Designing a minibinder against a Runella LytTR domain

A lone tyrosine is the only aromatic residue among the leucines and arginines of this site on the HTH LytTR-type domain-containing protein from Runella. All structures here are predictions, and every effect on binding is computed from them rather than measured.

Target: MNALSHLPNSGNYLVLLRGRLRLRIADIVRLEADRNYTRFVLADGRALLMARTLGSFEKELSSIFFRANKSVLVNRLYIKVFAKDWLEMMDGFGVAVARRRKI

Starting binder, 81 residues: MELVRELEFPVRVGREPVTIRIEYLVRDGDPVEIRVEIEAPEGIVGLMEGPFKSEEEARREIRRFIDAVRRQIERAERERQ

The binder's fourth strand pairs with target A47, L49 and A51 through backbone hydrogen bonds. Its third strand faces target R18 and R20, and its helix covers target Y37. All mutations are in the binder, and each candidate is built on and compared with the working design, the best so far.

Candidate 1 combines E33K, L47D and A68M. E33 forms a salt bridge with target R18, L47 rests against target L17, L48 and M50, and A68 touches target Y37. Predicted affinity falls sharply. No reliable complex emerges, plausibly because an aspartate is costly among hydrophobic side chains and a lysine repels the arginine.

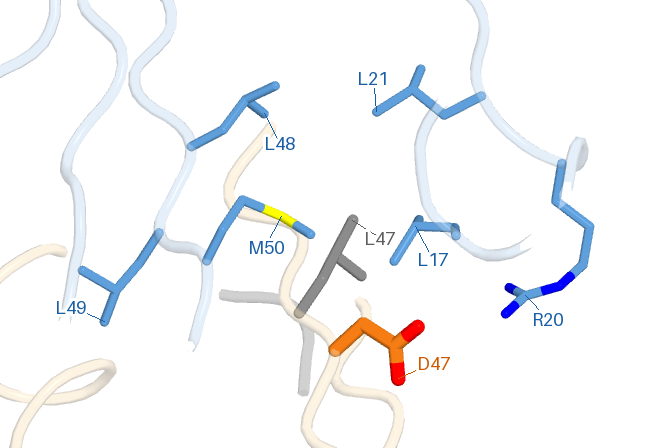
L47D near target L17, L48 and M50, with the old side chain gray, the new one orange and target residues blue. Only one of the repeated predictions is pictured each time, with dashes for its possible hydrogen bonds; the discussion ignores those that don't recur across predictions.

Candidate 2 carries E33D, E49A and Q72I. E33 pairs with target R18, E49 touches target L17, and Q72 hydrogen-bonds to target D34 and R39. The calculation strongly disfavors the set. D33 and A49 keep their partners, while I72 lies against target R39 and L49 without the hydrogen bonds, perhaps gaining too little packing in exchange.

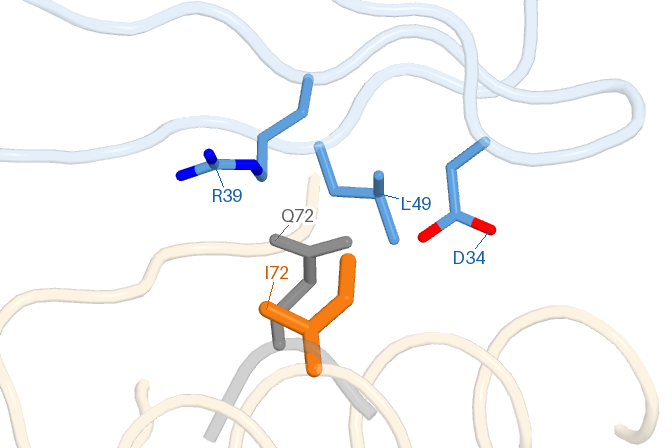
Q72I with target D34, R39 and L49.

Candidate 3 makes L47Y and M48I in the pairing strand, where L47 contacts target L17, L48 and M50, and M48 contacts target A51. Predicted affinity decreases greatly. Those contacts survive and Y47 also reaches target L21, so the contacts offer no clear explanation.

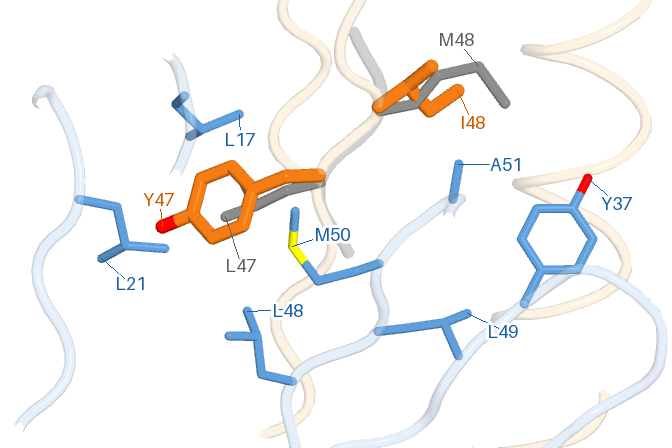
L47Y and M48I with target L17, L21, M50 and A51.

Candidate 4 pairs R35Y with F65M. Binder R35 lies against the like-charged target R20, and F65 covers target Y37, L49 and A51. The pair is computed to be unfavorable. Y35 touches target L17 and R20, and M65 keeps the same neighbors, adding a backbone hydrogen bond to target Y37. A flexible methionine may fill this space less well than a ring.

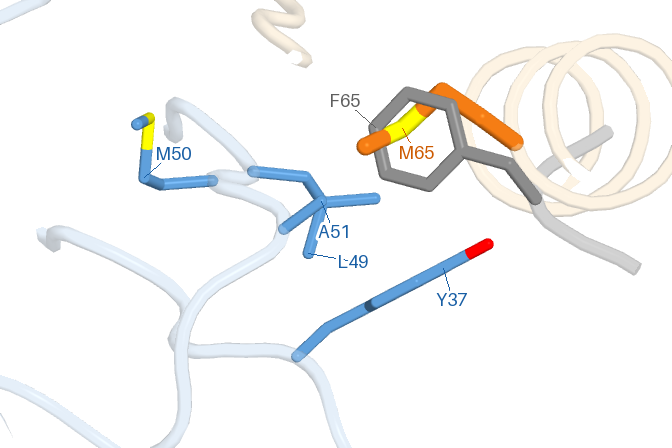
F65M with target Y37, L49 and A51.

Candidate 5 introduces I44P and Q72M. I44 only grazes target A47, while Q72 hydrogen-bonds to target D34 and R39. Predicted affinity rises, and this becomes the working design. P44 meets target L21, and M72 spreads across target R39, A47, L48 and L49. The broader nonpolar contact probably outweighs the lost hydrogen bonds, though either mutation could be responsible.

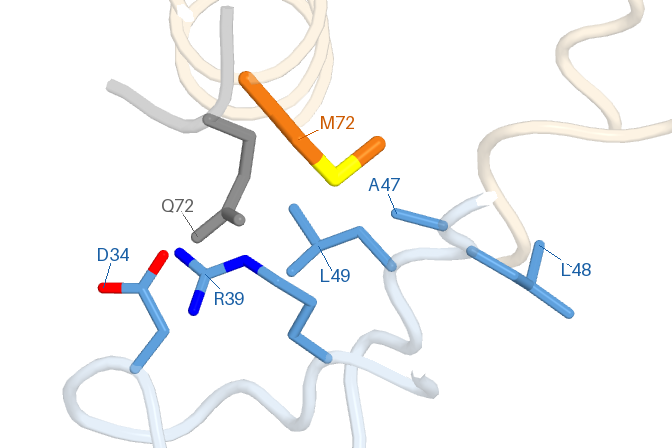
Q72M with target R39, A47, L48 and L49.

Candidate 6 tries P44Q and F65L, where P44 sits on target L21 and F65 spans target Y37, L49 and A51. The result is computed to be highly unfavorable. Q44 merely brushes target A47, and L65 retains only target Y37, suggesting weaker hydrophobic packing in both places.

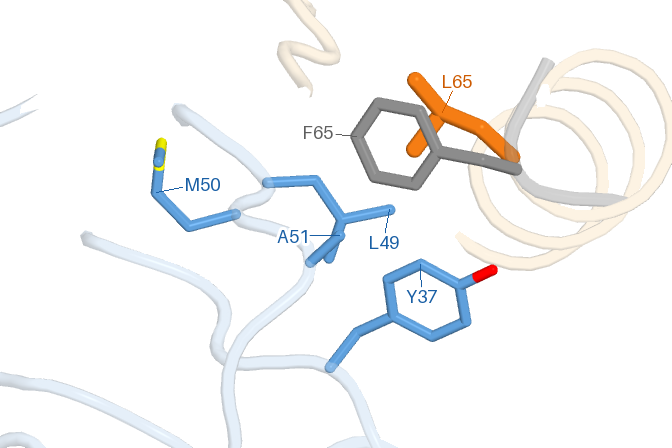
F65L with target Y37, L49 and A51.

Candidate 7 has E33Y and R35E. E33 bridges to target R18, while binder R35 sits close to both target R18 and R20. The calculation favors the pair, and both are carried forward. Y33 has no lasting contact, but E35 forms salt bridges with both arginines and touches target L17. Turning repulsion into attraction likely more than repays the bridge lost at position 33.

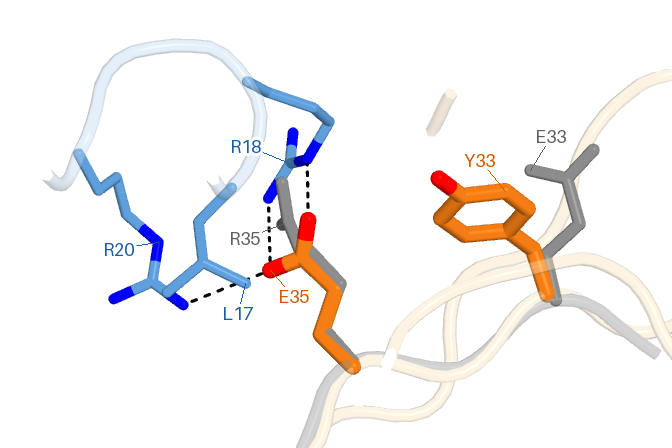
R35E and E33Y with target L17, R18 and R20.

Candidate 8 alters the helix with E61F and V69A. E61 skims target Y37, and V69 presses on target L49. Predicted affinity decreases steeply, and the binder finds no dependable placement. Alanine may leave a gap over the leucine, or the new ring may be hard to accommodate.

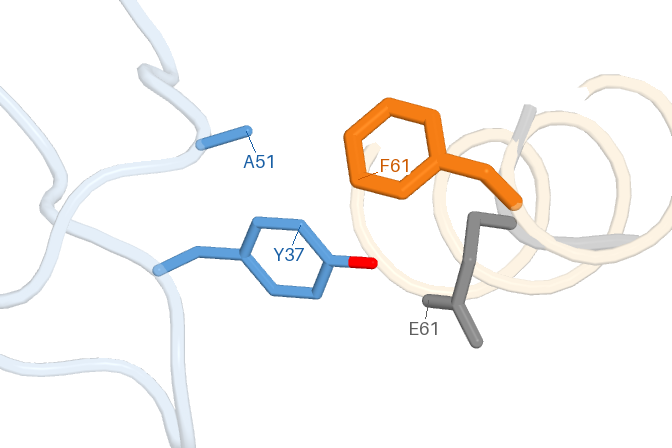
E61F with target Y37 and A51.

Candidate 9 brings E42S, L47V and G50K. E42 hardly reaches target R46, G50 has no stable contact, and L47 touches target L17, L21, L48 and M50. Predicted affinity increases, so all three join the working design. S42 and K50 make only glancing contacts, while V47 keeps target L17, M50 and the backbone pairing. Binder L25 and E35 now lie against target R18, and E49 against target L16. Valine suits strands and may seat the binder better, but its effect is not isolated.

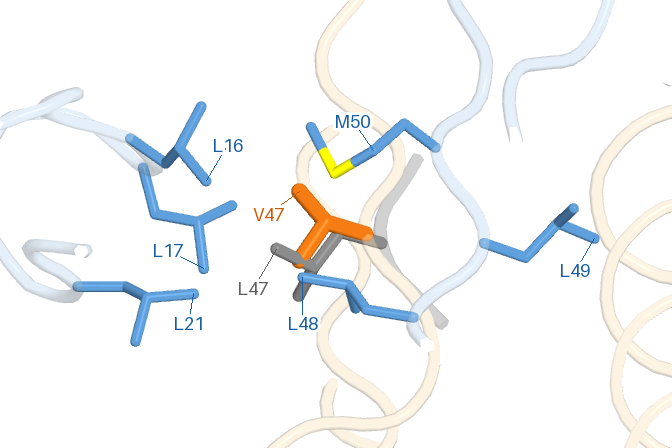
L47V with target L17, L21, L48 and M50.

Candidate 10 tests E35K and M72I. E35 bridges target R18 and R20, and M72 contacts target R39, A47, L48 and L49. Predicted affinity falls. K35 puts positive charge beside both arginines, and the shorter I72 loses target A47 and L48. Both could contribute.

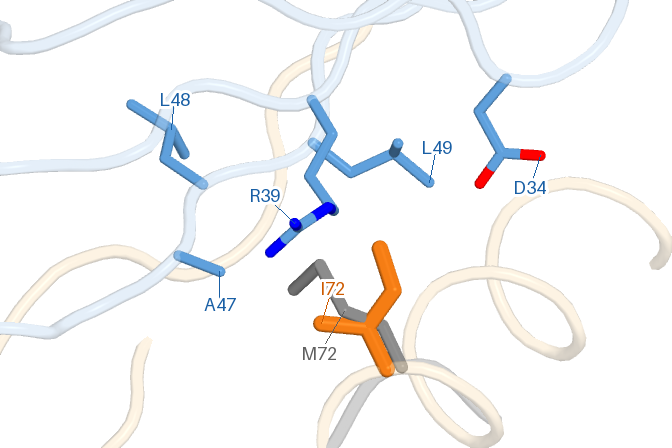
M72I with target R39, A47, L48 and L49.

Candidate 11 combines E35D and E49K. E35 holds target R18 and R20, while E49 touches target L16 and hydrogen-bonds to the backbone of target L17. These mutations are heavily disfavored by the calculation. D35 makes neither salt bridge, apparently lacking the reach, and K49 trades the glutamate's contacts for a likely repulsion from target R18.

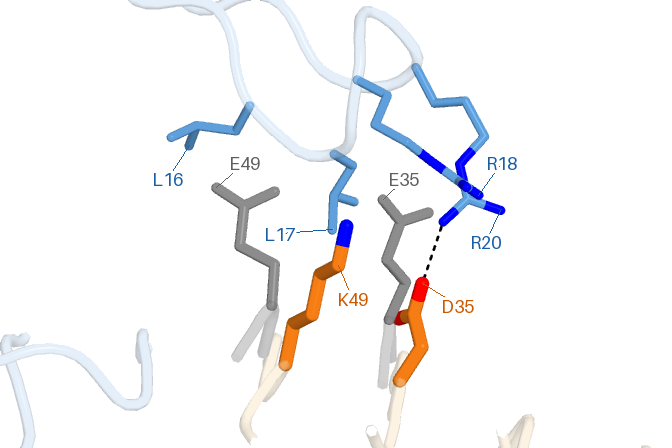
E35D and E49K with target L16, L17, R18 and R20.

Candidate 12 carries S42Q, V45F and F65V. S42 grazes target R46, V45 pairs with the backbone of target L49, and F65 covers target Y37, L49, M50 and A51. The decrease in predicted affinity is large, with no credible docked structure. Added bulk may disturb the strand pairing, while valine probably underfills the ring's space.

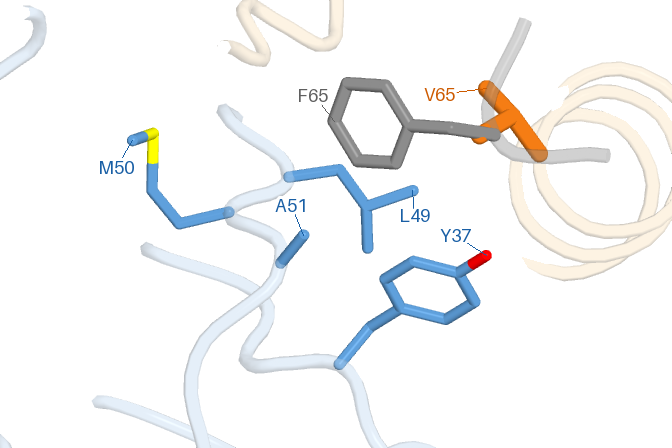
F65V with target Y37, L49, M50 and A51.

Candidate 13 makes E37Q and R75G. E37 touches target L17 and forms a salt bridge with target R20, and R75 sits near the like-charged target R39. Predicted affinity is essentially unchanged, and the working design stays. Q37 keeps both partners, now hydrogen-bonding to the arginine, and G75 makes no regular contact. Both mutations may be mild, or their effects may cancel.

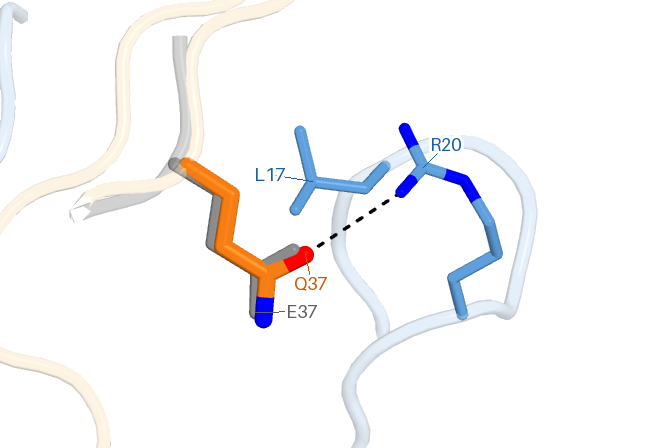
E37Q with target L17 and R20.

Candidate 14 introduces E49Y and A68W. E49 engages target L16 and L17, and A68 abuts target Y37. This is computed to be very unfavorable. Y49 loses steady contact, although W68 hydrogen-bonds to target D34 and touches target R35, Y37 and L49. The loss at position 49 may dominate, or tryptophan may crowd the helix.

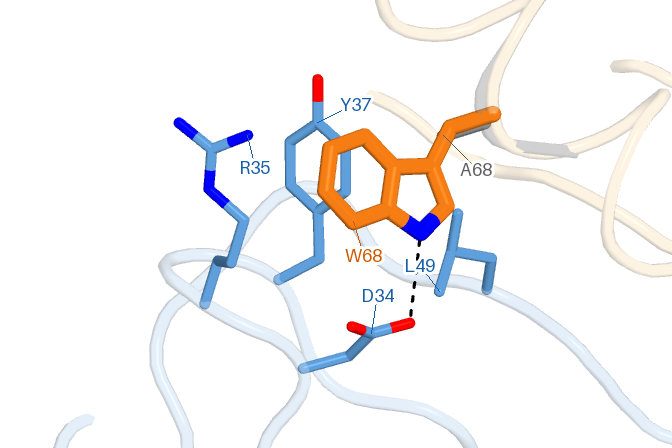
A68W with target D34, R35, Y37 and L49.

Candidate 15 has E35R, F65M and R75E. E35 bridges target R18 and R20, F65 covers target Y37, L49, M50 and A51, and R75 neighbors target R39. Predicted affinity falls a long way. Binder R35 meets like charge at target R18, M65 loses target M50 and A51, and E75 finds no partner. Repulsion and thinner packing are the likely costs.

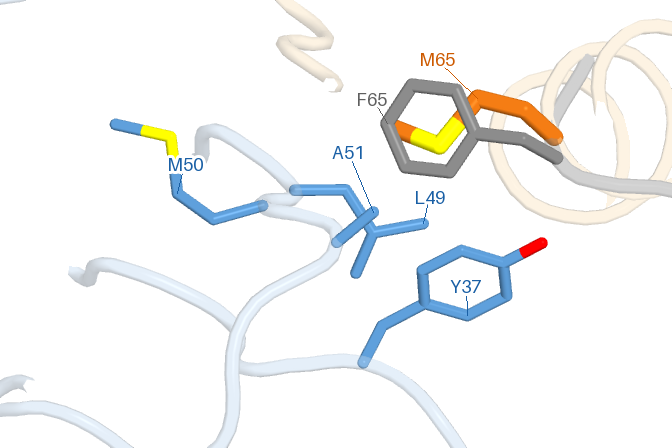
F65M with target Y37, L49, M50 and A51.

Candidate 16 tries E49R, R64S and F65N. E49 contacts target L16 and L17, R64 brushes target Y37, and F65 occupies the hydrophobic patch beside that tyrosine. The calculation disfavors this by a wide margin and gives no trustworthy binding mode. Asparagine probably suits the patch poorly, and the new arginine may repel target R18.

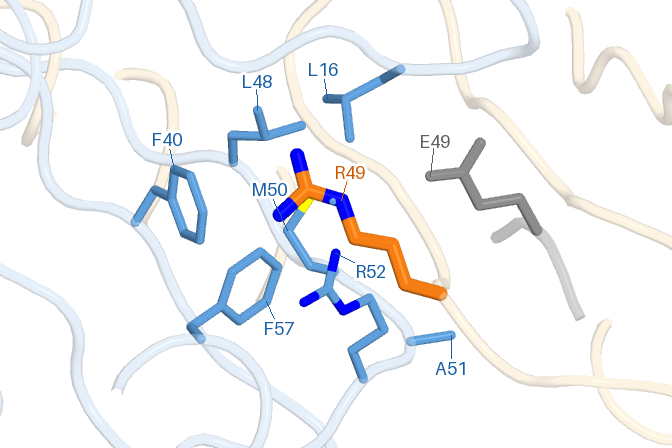
E49R laid onto the working design's pose, with target L16, M50, A51 and R52.

The best design overall is candidate 9, which carries E33Y, R35E, E42S, I44P, L47V, G50K and Q72M. Its interface is confidently modelled, and its predicted affinity is far above that of the starting binder.

Final binder: MELVRELEFPVRVGREPVTIRIEYLVRDGDPVYIEVEIEAPSGPVGVMEKPFKSEEEARREIRRFIDAVRRMIERAERERQ

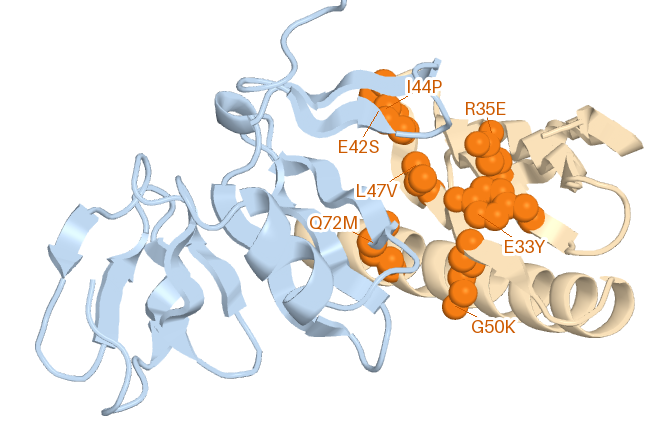
The final complex, with the target pale blue, the binder pale orange and side chains that differ from the start as orange spheres.

Because mutations always come in groups, the preferences at single positions are inferences. The predictions favor a strand paired with target L49 and A51 through binder V45 and a compact hydrophobic residue at 47, with P44 against target L21. On the helix they favor an aromatic F65 over target Y37, L49, M50 and A51, flanked by a small A68 and a nonpolar V69, and a long, unbranched M72 reaching target A47 and L48.

Around target R18 and R20 they favor acidic side chains with enough reach, especially E35, supported by binder E23 and E37, though glutamine appears tolerable at 37. They also favor keeping E49 against target L16 and L17. The things to avoid, by these calculations, are positive charge at binder positions 35 and 49, aspartate at 35 or 47, large rings at 45 or 47, isoleucine at 72, and smaller or polar replacements for F65.